Scientist: The target is a DUF1795 domain-containing protein from Enterobacteriaceae.

Target sequence: MKYIFQEGELELTGRWQDKSMNVLMPVMSEVAGANLVITRDSLPEEAEFSDYLAVQKKKFRRELTDVTFTEERFCQLEGRPAEYWEFSWKMKGTSVAQIMLVVRNGHQILSLAYTAPGGMPEDNRQAMRNILLNFRFSPT

Starting minibinder: SYEEAIRLLNELKASSASGLLKSLVASIMTSLEEALEHEGEDEDEGDPTAEELIEIAVELAKRILKNAQ

Colleague: All structures and binding effects here are computed predictions, not experimental measurements.

Scientist: The binder's R63, in helix 3, hydrogen-bonds to target T65 and the backbone of target E63. Does R63A make a better or a worse binder?

Colleague: A worse one, by prediction, so it is dropped. Alanine only grazes target E63, probably lacking the reach and polar tip those bonds need.

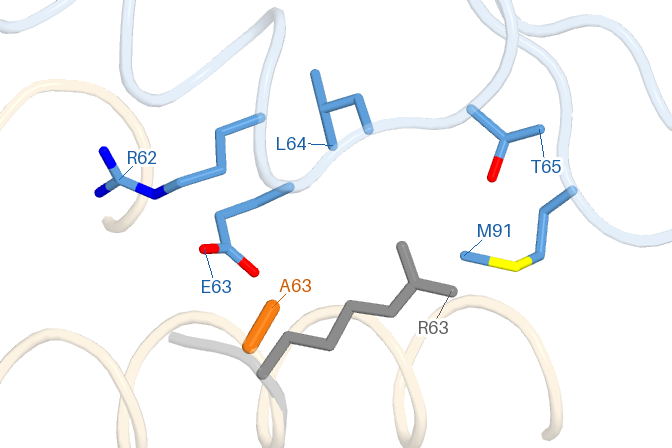
R63A beside target E63 and T65, with the old side chain gray, the new one orange and target residues blue. Throughout, dashed lines are the polar contacts of just the one model drawn; the text goes by what most predictions agree on, which may be fewer bonds.

Scientist: In helix 2, binder S31 hydrogen-bonds to target N35 and the G33 backbone, and rests against P117. Is S31E tolerated?

Colleague: No, predicted affinity falls sharply, and the complex cannot be modelled reliably. A long, charged side chain probably cannot fit where serine sits so close to the target's backbone.

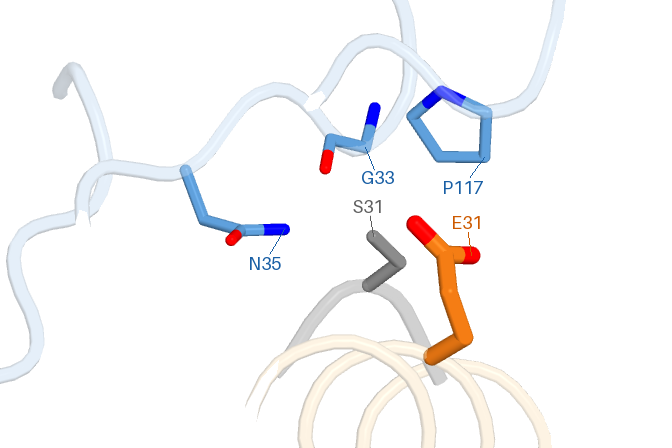
S31E with target G33, N35 and P117.

Scientist: Also in helix 2, binder L24 touches target F60 and L64, while binder E34 touches target M25 and hydrogen-bonds to the G33 backbone. Is L24G/E34W worth it?

Colleague: Probably not; binding is predicted to fall steeply, with no dependable placement. Glycine removes a hydrophobic side chain and tends to loosen helices, but either swap could be responsible.

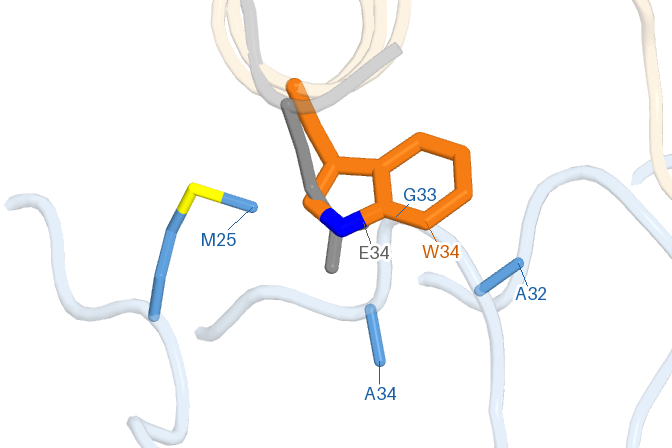
E34W with target M25, A32 and G33.

Scientist: At those same positions, is L24F/E34S better or worse?

Colleague: Predicted to be far worse, again with an uncertain binding mode. Phenylalanine may crowd target F60 and L64, or serine may cover too little of target M25. This pair cannot tell us which.

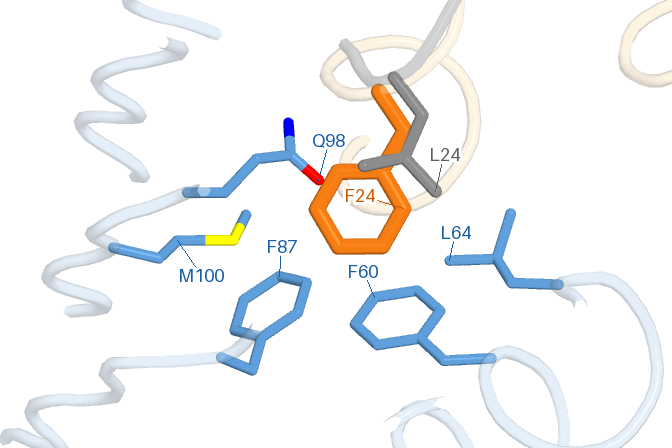
L24F with target F60, L64 and F87.

Scientist: Binder L20, early in helix 2, nestles among target Q56, F60, W85, M100 and S111. Binder E52, in helix 3, just brushes target T94. Is L20N/E52H tolerated?

Colleague: No, a large loss of affinity is predicted, with no trustworthy arrangement. I suspect the polar asparagine in that largely hydrophobic pocket, though neither swap is seen alone.

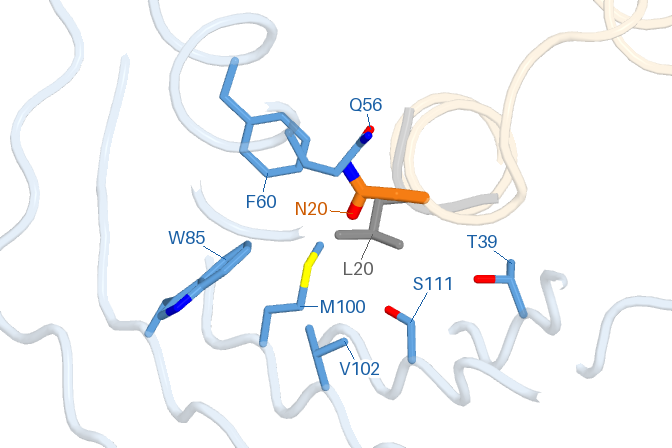
L20N laid onto the earlier design's pose, with target F60, W85 and M100.

Scientist: In helix 3, binder L53 grazes target P117 and binder E55 lies against target K92. Is L53F/E55D worthwhile?

Colleague: Probably not; predicted binding falls and the placement becomes doubtful. Aspartate is shorter than glutamate and less suited to a helix, which could matter, but the phenylalanine comes with it.

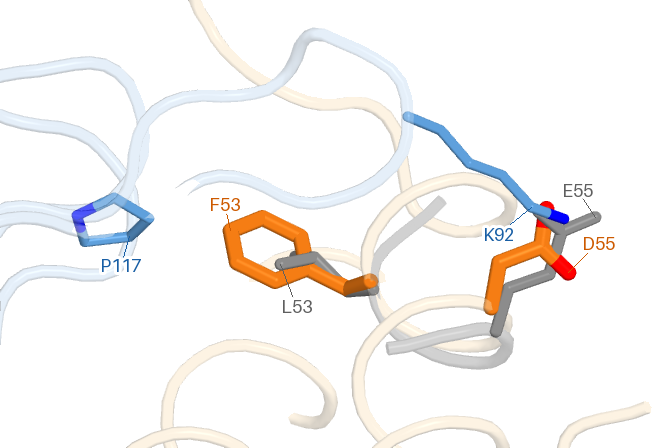
L53F and E55D with target K92 and P117.

Scientist: Near the end of helix 3, binder N67 touches target R62 and hydrogen-bonds to target E63. Better or worse with N67F?

Colleague: Far worse in the prediction, without a reliable complex. A bulky ring with no hydrogen-bonding groups plausibly suits this charged patch poorly.

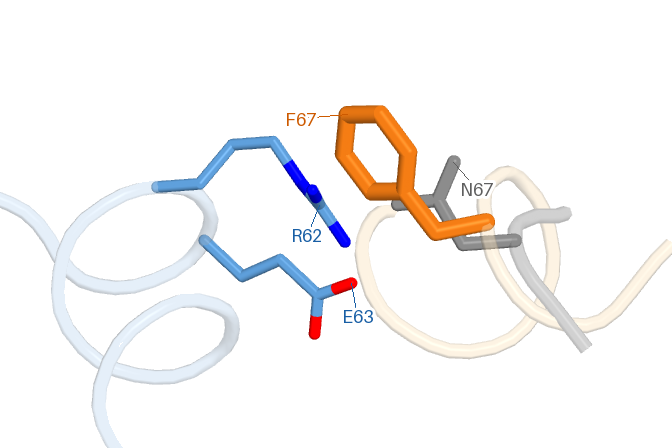
N67F with target R62 and E63.

Scientist: Back to binder E34, beside target M25 and bonded to the G33 backbone. Is E34Y alone tolerated?

Colleague: Yes, and predicted affinity even improves greatly, making this the best design so far. Tyrosine lies across target M25, A32 and G33, and its ring probably covers that uncharged surface better than glutamate. Elsewhere, binder S27 gains a hydrogen bond to target Q98 and the binder's L20 backbone bonds to target D41, while binder R63 loses its bond to target T65.

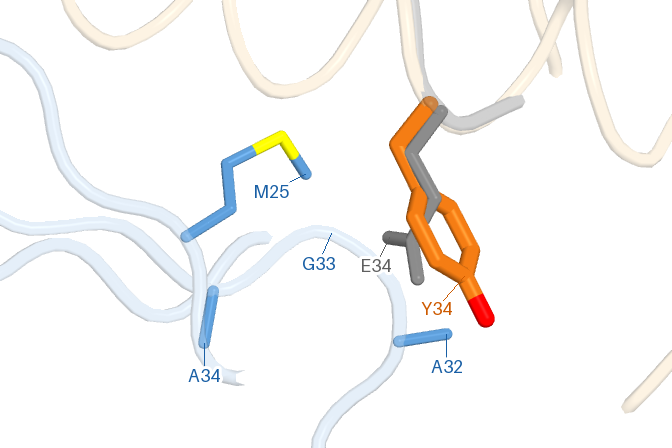
E34Y with target M25, A32 and G33.

Scientist: Keeping Y34, is I28L worth it? Binder I28, in helix 2, sits against target W89 and V96.

Colleague: Probably not; a large drop in binding is predicted. Leucine touches the same residues, so its own contacts don't explain this. The backbone bonds from binder G19 to target T39 and binder L20 to target D41 disappear, hinting that the different branching shifts the helix.

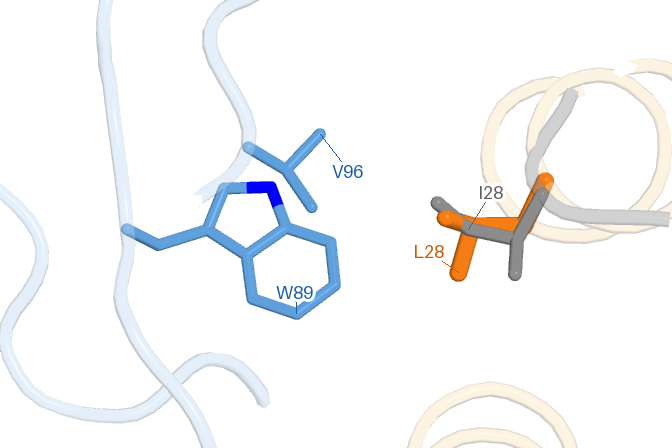
I28L with target W89 and V96.

Scientist: Binder K22, in helix 2, touches target M21 and sits near the like-charged target K19. Binder I56, in helix 3, meets target W89, M91 and T94. Is K22P/I56V better or worse?

Colleague: Worse, as modelled. Valine keeps the same partners, while proline makes no lasting contact. Binder S18, G19 and L20 lose hydrogen bonds to the target, although L20 finds another with target Q56. Proline may distort the start of the helix, or the smaller valine may fit less snugly.

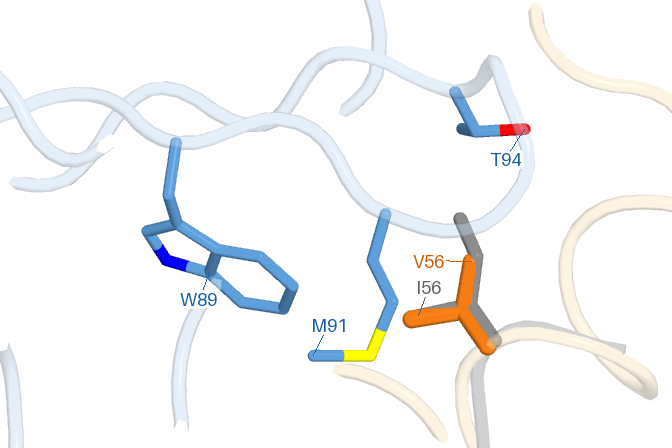
I56V with target W89, M91 and T94.

Scientist: Binder L60, in helix 3, contacts target E63, L64, W89 and M91. Is L60Y tolerated?

Colleague: No, predicted affinity drops heavily and no convincing complex emerges. Tyrosine may be too large, and too polar at its tip, for this mostly hydrophobic space.

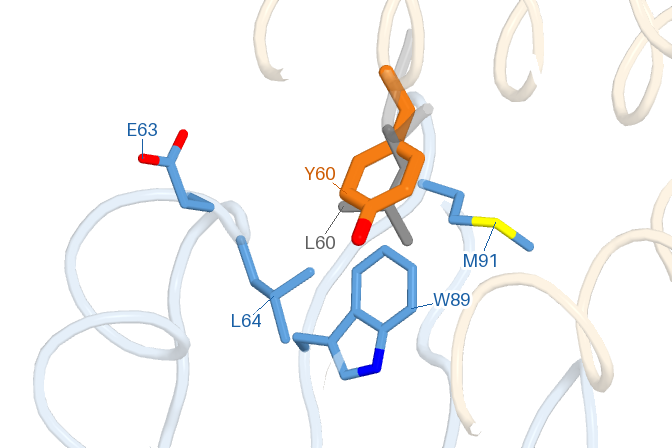
L60Y with target E63, L64, W89 and M91.

Scientist: Binder L9, in helix 1, has no consistent target contact, and binder L21, in helix 2, leans on target K59 and F60. Is L9Y/L21Q worth it?

Colleague: Probably, yes. A gain in binding is predicted, and this becomes the best design so far. Glutamine hydrogen-bonds to target E63, tyrosine brushes target M21, and binder R63 regains its bond to target T65. An amide may suit that charged rim better than leucine, but neither swap can take sole credit.

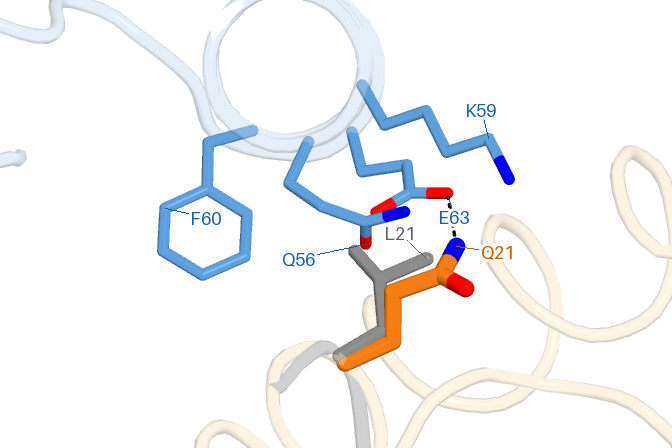
L21Q with target K59, F60 and E63.

Scientist: So we carry Y9, Q21 and Y34. Binder S27, in helix 2, hydrogen-bonds to target Q98 and T115, and through its backbone to target N35. Binder L60 now touches target E63 and L64. Is S27Q/L60Q better or worse?

Colleague: Predicted to be far worse. Binder Q27 reaches target V37 and bonds to the A113 backbone, but gives up the T115 bond. Binder Q60 bonds to the backbone of target E63 and no longer lies against L64. The new bonds may not repay the lost hydrophobic contact, though Q27 could also be too long.

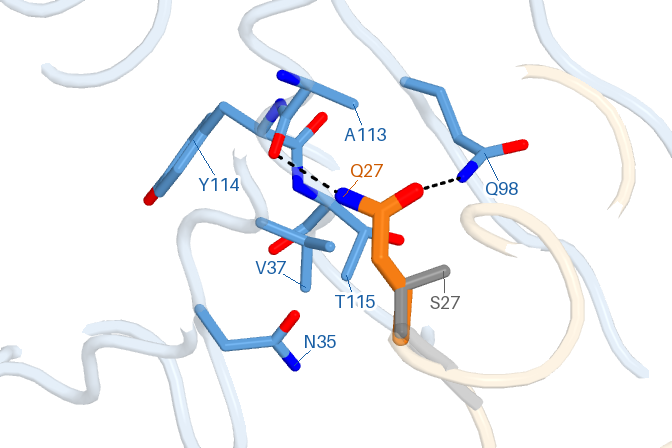
S27Q with target N35, V37, Q98, A113 and T115.

Scientist: Binder D47, in a loop, skims target A32, and binder N67 now rests against just target R62. Is D47V/N67H tolerated?

Colleague: Yes, with predicted affinity about unchanged, so it isn't adopted. Valine sits more closely against target A32, and histidine keeps the R62 contact. Unlike phenylalanine, histidine is polar, which may explain its tolerance here.

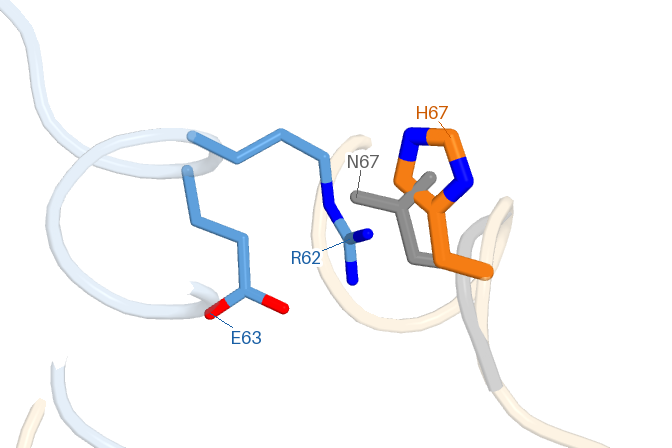
N67H with target R62 and E63.

Scientist: Binder S23, in helix 2, lightly touches target V37, T39, M100 and A113. Is S23A worth it?

Colleague: Not for binding; little change is expected, and we keep serine. Alanine still skims target V37, T39 and A113, suggesting that the hydroxyl contributes little.

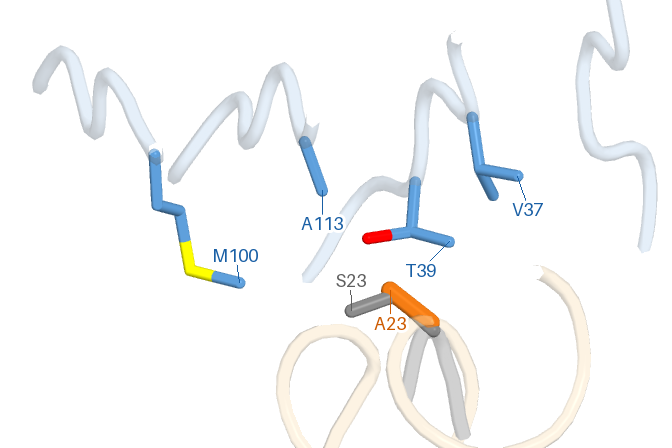
S23A with target V37, T39, M100 and A113.

Scientist: Binder L24 still sits against target F60 and L64. Is L24A alone better or worse?

Colleague: Worse, by prediction. Alanine hardly reaches target F60 and loses L64, and binder S27 loses its bond to target Q98. Leucine seems to fill this space well, which fits the earlier paired variants with glycine and phenylalanine.

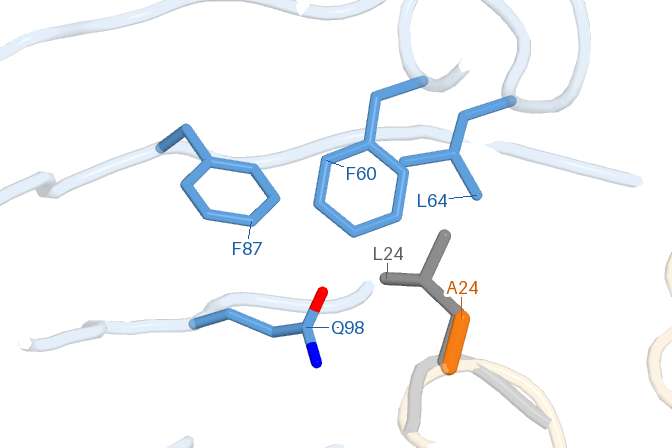
L24A with target F60, L64 and F87.

Scientist: Binder S27 has its bonds to target N35, Q98 and T115, while binder L53 now has no regular target contact. Is S27N/L53F tolerated?

Colleague: Yes, predicted affinity stays comparable, so the best design so far stands. Asparagine bonds to target N35, Q98 and the A113 backbone, though not to T115. Phenylalanine meets target P117 as binder S31 loses it, so gains and losses may cancel. This also casts more suspicion on E55D in the earlier pair.

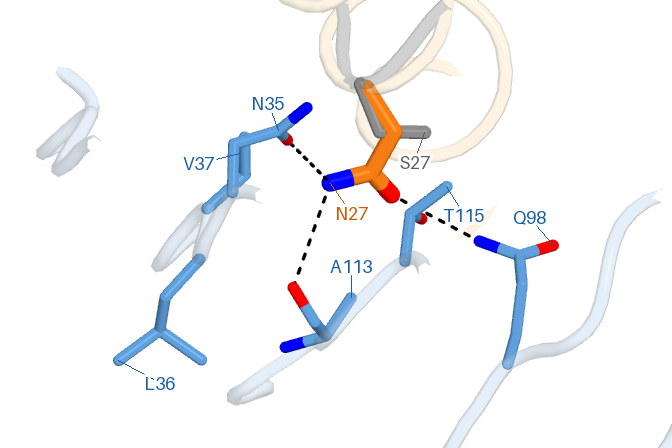
S27N with target N35, Q98, A113 and T115.

Scientist: Binder A26, in helix 2, touches target M21 and V37. Binder E59, in helix 3, lies against target M91 and K92. Is A26D/E59M worthwhile?

Colleague: Probably not; binding is predicted to fall. Aspartate loses target V37, methionine keeps the same neighbours, and the backbone bonds from binder G19 to target T39 and binder L20 to target D41 vanish. Placing a charge beside hydrophobic residues could cost something, as could removing one near target K92.

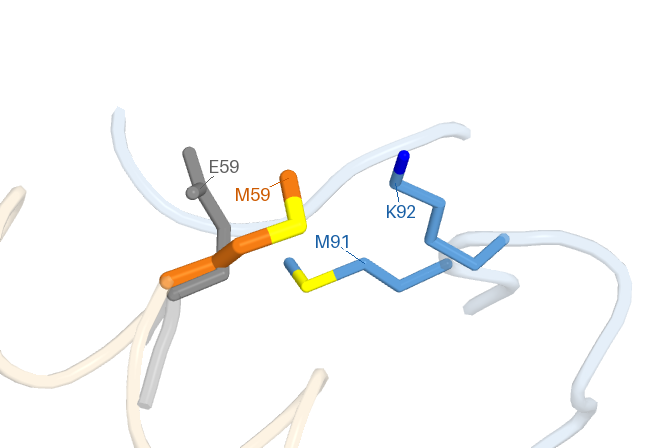
E59M with target M91 and K92.

Scientist: Which design comes out best overall?

Colleague: The one carrying L9Y/L21Q/E34Y, predicted to bind far better than the start, with a confidently modelled interface.

Final sequence: SYEEAIRLYNELKASSASGLQKSLVASIMTSLEYALEHEGEDEDEGDPTAEELIEIAVELAKRILKNAQ

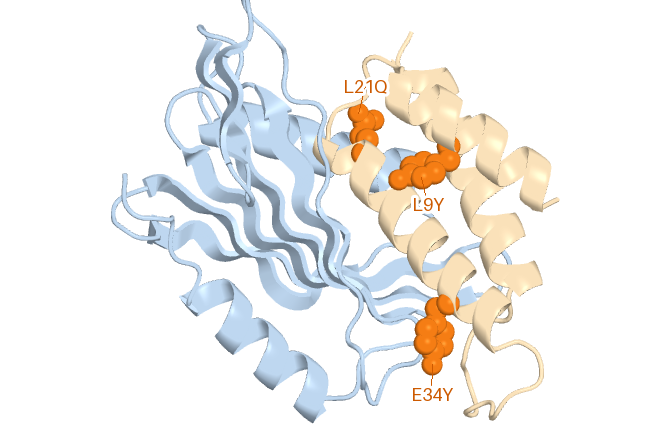
The final complex, with the target pale blue, the binder pale orange and side chains that differ from the start as orange spheres.

Scientist: What does this target want from a binder?

Colleague: The predictions favor well-fitted aliphatic side chains on binder helices 2 and 3: L20 against target F60, W85 and M100, L24 and L60 against target L64, and I28 and I56 against target W89. Shape matters, since even leucine in place of I28 fares much worse. The clearest gain is binder Y34 over target M25, A32 and G33.

Around these, they favor compact polar residues at binder 27 and 31, and a start to helix 2 whose backbone can bond to target T39 and D41. Near target E63 they favor polar partners, namely binder R63 and probably Q21. Binder positions 23, 47 and 53 appear more forgiving.

They argue against shrinking binder L24 or R63, and against glutamate at binder 31, tyrosine at 60 or phenylalanine at 67. Less certainly, because these swaps come in pairs, they disfavor polar residues at binder 20 and 60, proline at 22 and aspartate at 26 or 55.